# Building a minibinder against a MerR copper efflux regulator

The binder covers a patch where several helices of the target meet. At its center is a greasy groove of leucine, methionine and phenylalanine side chains. A proline-rich loop borders it on one side, and acidic residues and a histidine line another edge. The target is a MerR family copper efflux transcriptional regulator from Undibacterium, and the binder is a 68-residue helical minibinder.

Target sequence: MRISELEQLSGLSRDTIRYYERIGLLASPPRSDNGYRSYEAHTVDILKFIKMAQQIGFSLDQMREALPHLSQPPERCEELLTAMLEKRQEIIQRIADEKARLALLDKLMQKFLGEQSQTAYMDEKKCQLQQNADQDVSALCKLMHASKLC

Starting binder: GLEEEARAAFRRARELRREAPELYRRLERAGVDPSTRLVALAVAYFHRLMWYIYGRRLEEEARRRRAQ

Folding the sequences together gives this model.
């Protein structure tokens, strides 16, 4: 197939596909009689693998190291299994870290909104403002404007 | 040679494709949790793809040697 069909089937740009060729992730295809590259059907599967591995968070260097060499038949899958389990655990740890970070941010925002709600409530008694201390975008815009931060 | 080894690589890839559903059932009977079973299936799929890549690299090398 020509590169335009490969782009369509893989969902990757021709610049990306050619980059993978240059760095050795993708075997160089034979050229046709007219001198353009002729890609094989399994190349779509290889590109989808590379795309998915990058989305999961494997680096291009990690993928190059995992690809089989001419002298090393891929007889065992233990290294793939180890890499997948390590990546899975790495992602689990990042989720836990981000959850903890979110909890810290929420505590900070609740302290700030609690302080502003008490101040706004006292001022509201004087100004007859609404009772709602809602955290939506409209309420935040009011607070930012009143504070001259907008 | 290289062409015969490439054909053997493609055969192994087809065998791995056929074995994957039975792998999942074997892991389930062994009490392996569902998440770990899915990782094993993913590895089996990628292992099959590695055999395809290896076979294609052997064919490319065979073409290079014929052109010399």

Nothing here is measured: the structures are computed, and the effect of each change is inferred from how a structure prediction model rates the interface.

The binder's second helix lies along the groove. Its Val39 and Val43 face target Leu81, Met84 and Leu85, while Phe46 reaches Phe49 and Met52. Trp51 and Tyr54 meet the loop at Pro73 and Pro74. Binder positions from 34 onward that are named below are all in this helix. Each round changes the current parent, which is at first the starting binder.

## 1. V43L + L58F

Val43 sits in the groove against target Cys77, Leu80, Leu81 and Met84. Leu58 has no lasting contact with the target. Both changes keep the side chains hydrophobic but alter their size or shape.

The predicted effect is strongly negative, and the parent stays. The model no longer places the binder reliably, so no new contacts can be read. Leucine's extra bulk at 43 may be hard to fit, though L58F could equally be responsible.

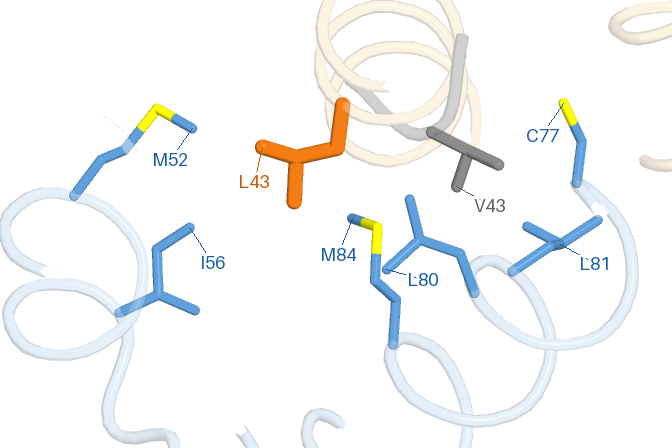
V43L, with the old side chain in gray, the new one in orange and target residues Met52, Ile56, Cys77, Leu80, Leu81 and Met84 in blue. Each close-up shows one of several predicted models, with close polar atoms joined by dashes; a bond that most other predictions lack is treated as absent in the text.

## 2. L49Q + E59L

Leu49 packs against target Phe49. Glu59 makes no steady contact. One change swaps a greasy side chain for a polar one, and the other does the reverse.

This pair is predicted to be beneficial, and both changes pass into the new parent. Gln49 still touches Phe49, and Leu59 still touches nothing steadily. Nearby, His47 gains Leu80, and Met50 trades Pro74 for His69 and Pro73, while Trp51 loses its contacts with Pro74. These shifts do not clearly explain the gain.

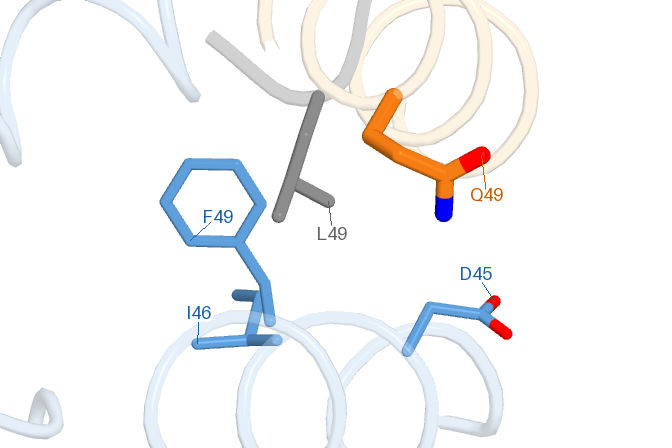
L49Q beside target residues Asp45, Ile46 and Phe49.

## 3. I53W + Y54H

In the parent, Ile53 packs among target Asp45, Ile46, Phe49 and Leu70, and Tyr54 lies against Ser71 and Pro73. Both changes bring in new aromatic rings.

The calculation disfavors the pair, so the parent is kept. Trp53 gains a hydrogen bond to Asp45 but loses Ile46. His54 keeps Pro73 and bonds to the backbone of Ser71. Phe46 also loses Ile56 and Met84, perhaps because the larger Trp53 disturbs the packing around it.

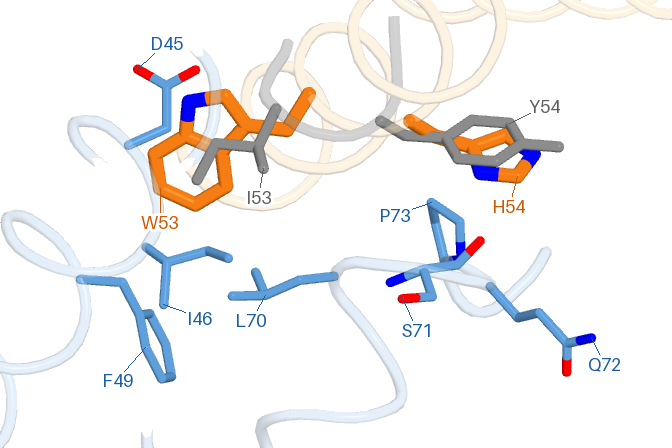
I53W and Y54H near target residues Asp45, Ile46, Phe49, Leu70, Ser71, Gln72 and Pro73.

## 4. V39T + I53L

Val39 packs on target Met84 and Leu85. Ile53 again holds its pocket of Asp45, Ile46, Phe49 and Leu70. Threonine adds a hydroxyl group at 39, whereas leucine only moves the branch point at 53.

Strongly disfavored by the calculation, the pair is dropped. Thr39 keeps its old contacts and adds packing and a hydrogen bond to Arg88, yet Leu53 retains only Asp45. The different shape of leucine may suit the pocket poorly, but the two effects cannot be separated here.

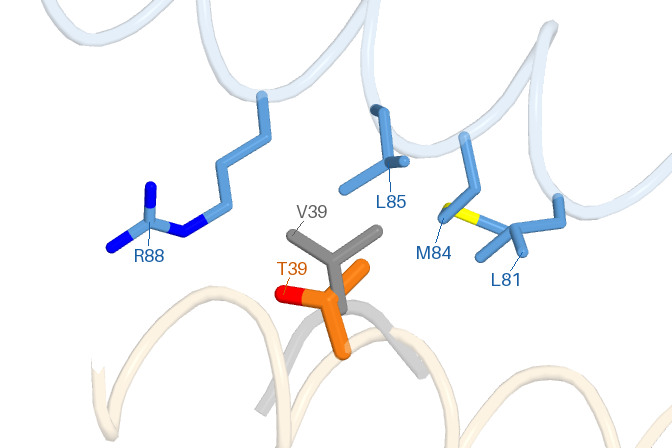
V39T beside target residues Leu81, Met84, Leu85 and Arg88.

## 5. S35A + Y52A

Ser35 hydrogen-bonds to target Arg88, and Tyr52 packs on Asp45. Alanine removes the hydroxyl from one and the whole aromatic ring from the other.

The predicted effect is negative, and the parent remains. Ala35 only grazes Arg88, and Ala52 has no steady contact. Losing both interactions is a plausible cause, with no way to divide the blame.

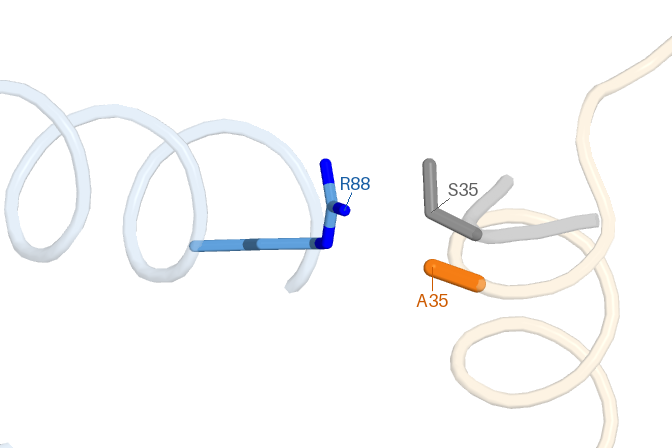
S35A beside target residue Arg88.

## 6. Y45Q + M50Q

Tyr45 packs on target Met52. Met50 reaches widely, touching Phe49, His69, Leu70, Pro73 and Leu80. Glutamine makes both positions more polar.

Together these changes are predicted to be strongly deleterious, leaving the parent as it was. The binder's placement becomes too uncertain to list contacts. A polar amide is probably a poor substitute for methionine among so many hydrophobic neighbors.

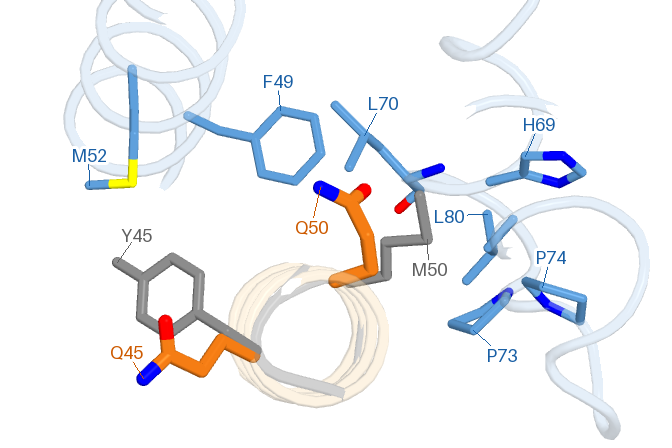
M50Q and Y45Q laid onto the earlier design's pose, with target residues Phe49, Met52, His69, Leu70, Pro73, Pro74 and Leu80.

## 7. Y45H + I53L

Tyr45, against target Met52, becomes a smaller aromatic residue. Ile53, in its pocket of Asp45, Ile46, Phe49 and Leu70, is again replaced by leucine.

The calculation strongly disfavors this pair too, and the parent does not change. His45 has no steady contact, and Leu53 once more keeps only Asp45. Arg57 also loses a hydrogen bond to Ser71. Reduced hydrophobic contact at both positions is the likely problem.

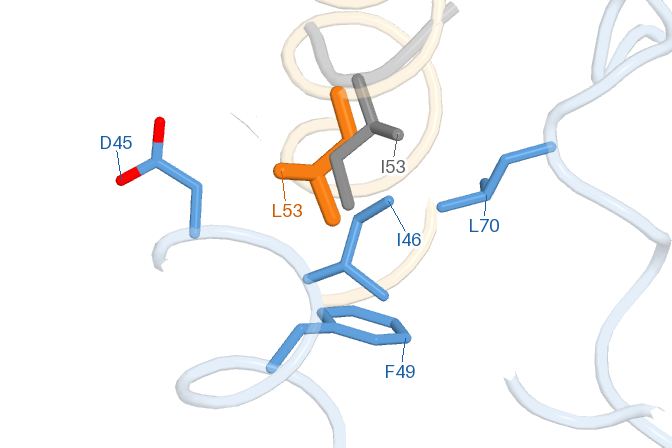
I53L near target residues Asp45, Ile46, Phe49 and Leu70.

## 8. M50E + I53L

Met50 spans target Phe49, His69, Leu70, Pro73 and Leu80, and here it gains a negative charge. Ile53, beside Asp45, Ile46, Phe49 and Leu70, becomes leucine.

The predicted effect is strongly negative; the parent stands. No dependable arrangement of the interface emerges. Burying a charge against greasy side chains is usually costly, which may explain part of the result.

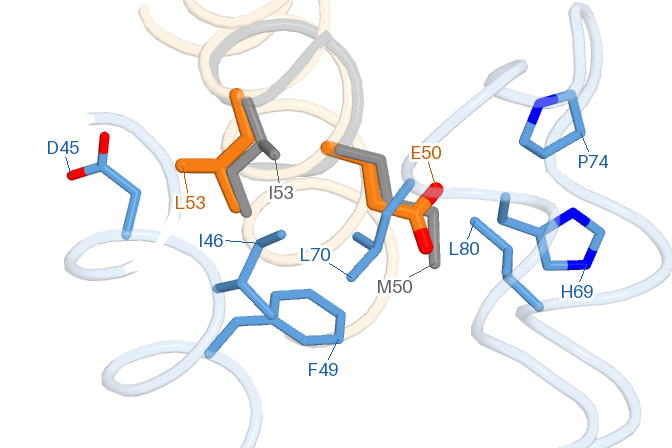
M50E and I53L laid onto the earlier design's pose, with target residues Asp45, Ile46, Phe49, His69, Leu70, Pro74 and Leu80.

## 9. I53V + Y54M

Ile53 loses one carbon while keeping its branched shape. Its contacts are target Asp45, Ile46, Phe49 and Leu70. Tyr54, which touches Ser71 and Pro73, becomes a flexible, non-aromatic methionine.

This pair is predicted to be strongly deleterious, so neither change is kept. The model gives no reliable position for the new side chains. Valine may fill the pocket less well, and methionine lacks tyrosine's ring and hydroxyl.

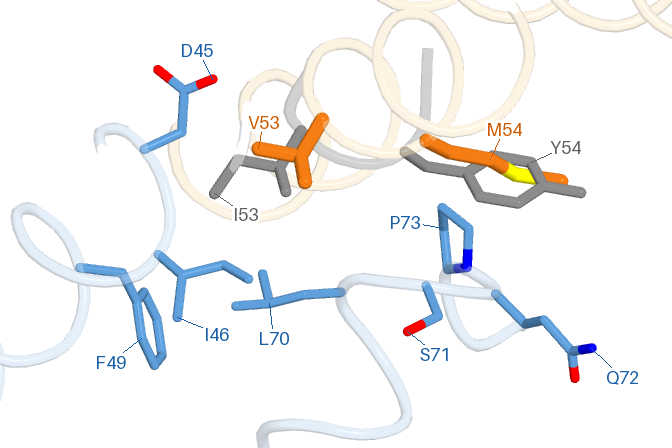
I53V and Y54M near target residues Asp45, Ile46, Phe49, Leu70, Ser71, Gln72 and Pro73.

## 10. R56G + R57E

Arg56 forms a salt bridge with target Asp45. Arg57 packs on His42 and Ser71, and hydrogen-bonds to Ser71 and the backbone of Leu70. The pair removes one positive charge and reverses the other.

The calculation disfavors it, and the parent is retained. Gly56 and Glu57 keep only marginal contacts. Arg63 picks up a salt bridge with Glu40, but this does not make up the difference. The lost salt bridge to Asp45 is a likely contributor.

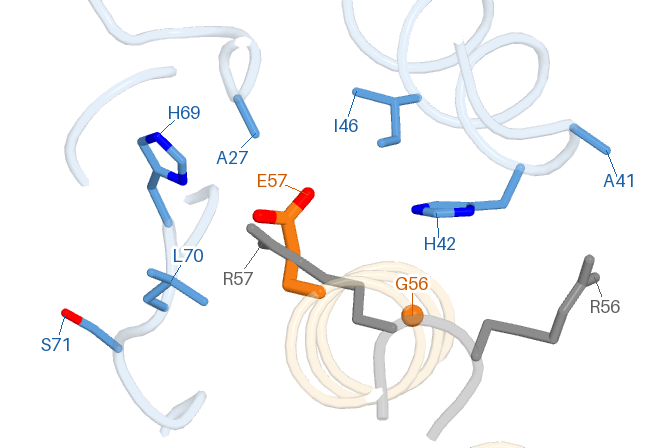
R57E and R56G near target residues Ala27, Ala41, His42, Ile46, His69, Leu70 and Ser71.

## 11. V43A + E60D

Val43 packs on target Cys77, Leu80, Leu81 and Met84. Glu60 hydrogen-bonds to His42 and to the backbone of Ala41 and His42, although it lies close to the like-charged Glu40. Both side chains become shorter.

The predicted effect is positive, and the parent now carries both changes. Ala43 keeps Leu80 and Leu81 but gives up Cys77 and Met84. Asp60 preserves the hydrogen bonds, and Arg56 newly packs on His42. A smaller residue at 43 may ease crowding, though the pair does not isolate that effect.

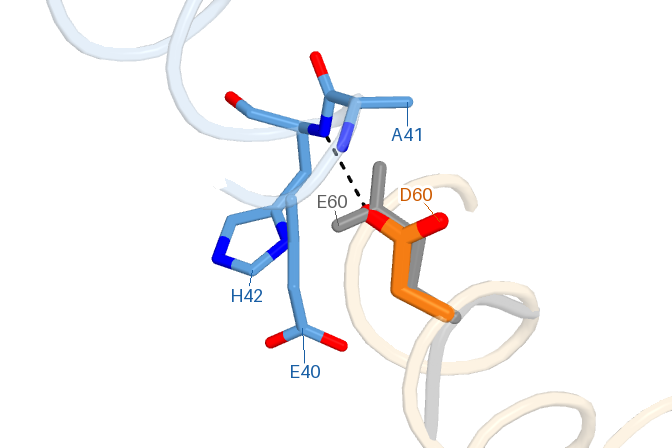
E60D, with the old binder laid onto the new pose, near target residues Glu40, Ala41 and His42.

## 12. E15D + A42T

Glu15, in the first helix, only brushes target Leu149. Ala42, in the second, lies at the edge of Met84. One change shortens an acid; the other adds a little bulk and a hydroxyl.

Predicted to be neutral, the pair is not adopted. Asp15 has no steady contact, while Thr42 now packs on Met84. That added contact brings no visible net benefit.

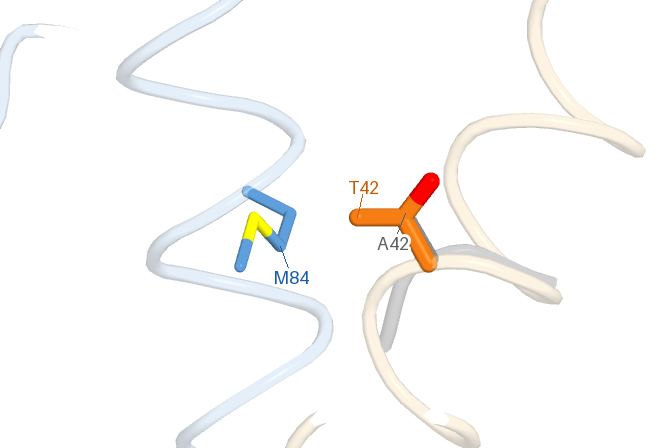
A42T beside target residue Met84.

## 13. W51E + Y52R

Trp51 packs on target Pro73, and Tyr52 sits at the margin of Asp45. Both aromatic side chains become charged, with Arg52 potentially complementing Asp45.

The calculation strongly disfavors the result, and the parent holds. The interface is no longer defined well enough to describe. Glutamate cannot replace tryptophan's broad aromatic surface against proline, a probable weakness whatever Arg52 contributes.

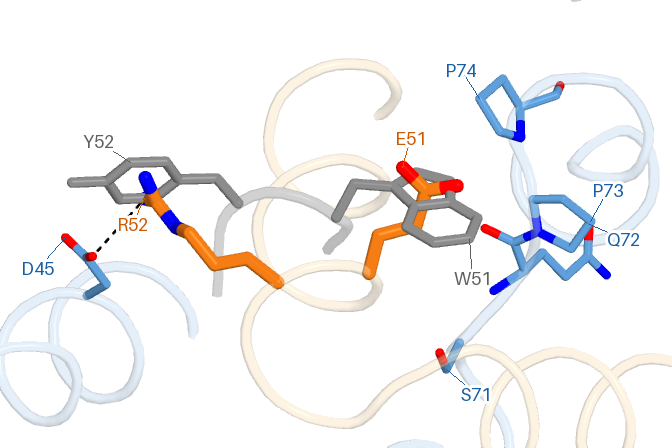
W51E and Y52R near target residues Asp45, Ser71, Gln72, Pro73 and Pro74.

## 14. A43W + D60K

Ala43 packs on target Leu80 and Leu81. Asp60 hydrogen-bonds around Ala41 and His42, beside Glu40. The smallest groove residue becomes the largest, and an acid becomes a base.

The predicted effect is strongly negative, with the parent unchanged. No trustworthy contacts remain to compare. Tryptophan may simply be too large at 43; Lys60 would oppose Glu40's charge, but any benefit is not enough to rescue the pair.

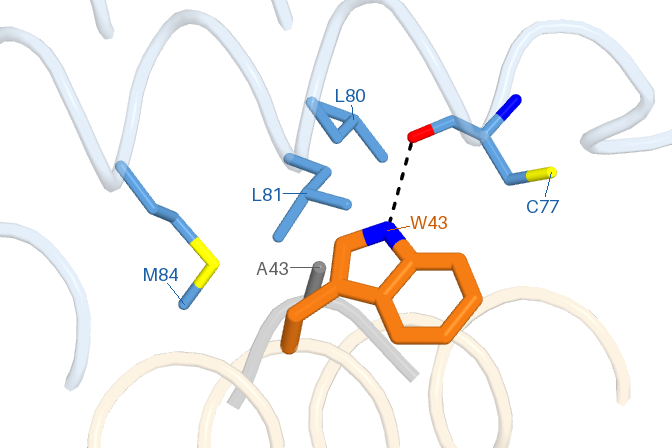
A43W near target residues Cys77, Leu80, Leu81 and Met84.

## 15. R12W + L27F

These positions are in the first helix. Arg12 hydrogen-bonds to the backbone of target Lys148, and Leu27 packs on Leu143. Both become large aromatics.

The pair is predicted to be deleterious, and the parent is kept. Trp12 merely skims Glu75, while Phe27 moves its contact to Leu81. Trp51 gains a hydrogen bond to the backbone of Pro74. Loss of Arg12's polar interaction may outweigh these gains.

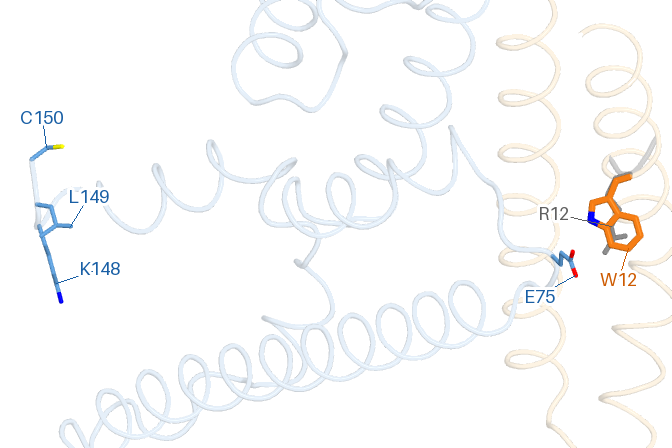
R12W near target residues Glu75, Lys148, Leu149 and Cys150.

## 16. P34E + V39A

Pro34 has no steady target contact. Val39 packs on target Met84, Leu85 and Arg88. The pair puts an acid near the start of the second helix and trims a groove residue.

It is favored by the calculation, and both changes join the parent. Glu34 still makes no steady contact. Ala39 keeps Met84 and Leu85 but releases Arg88, which Leu38 now touches; Ala42 also packs on Met84. The smaller Ala39 may let its neighbors settle closer, but P34E could also contribute.

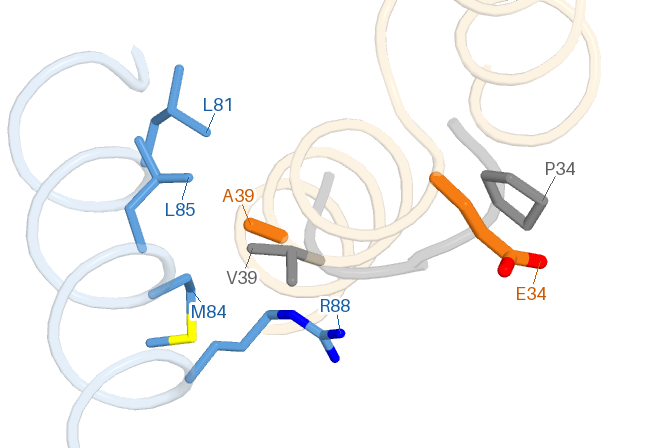
V39A and P34E near target residues Leu81, Met84, Leu85 and Arg88.

## The resulting design

The last parent is the overall best, with a large predicted improvement over the starting binder. It carries P34E, V39A, V43A, L49Q, E59L and E60D.

Final binder: GLEEEARAAFRRARELRREAPELYRRLERAGVDESTRLAALAAAYFHRQMWYIYGRRLLDEARRRRAQ

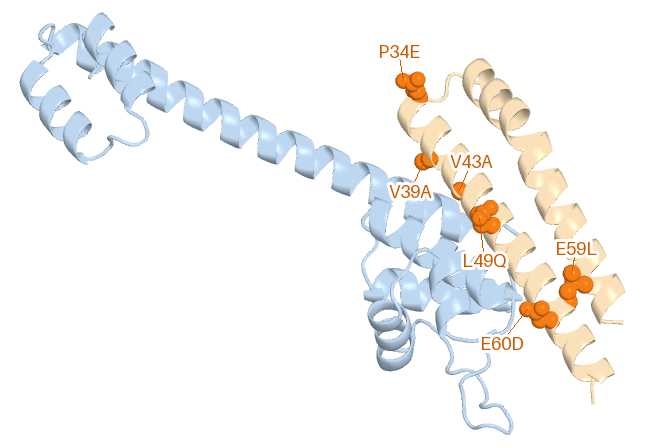
The whole final complex, with the target in pale blue, the binder in pale orange and the side chains that differ from the start as orange spheres.

## What this target wants from a binder

The predictions favor a second helix that lies close to the groove. Small residues suit positions 39 and 43, where alanine meets Met84 and Leu85, and Leu80 and Leu81. Larger residues at 43 fare poorly, although always alongside another change.

Position 53 favors isoleucine: leucine, valine and tryptophan all appear in disfavored pairs. Met50 should stay hydrophobic, since both glutamine and glutamate accompany large predicted losses. Phe46 fills the groove beside it but is never tested. Toward the proline loop, the evidence supports keeping Trp51 and Tyr54, with His47 bonding to the backbone of Pro74.

At the polar edge, Arg56 pairs with Asp45, Arg57 with Ser71, and Arg64 with Glu40. A short acid at 60 works through hydrogen bonds around His42 despite nearby Glu40, and Ser35 does similar polar work at Arg88. What to avoid is bulk at 43, polarity or charge at 50, and loss of the arginines at 56 and 57. Because every round joins two changes, these are well-grounded preferences rather than isolated effects.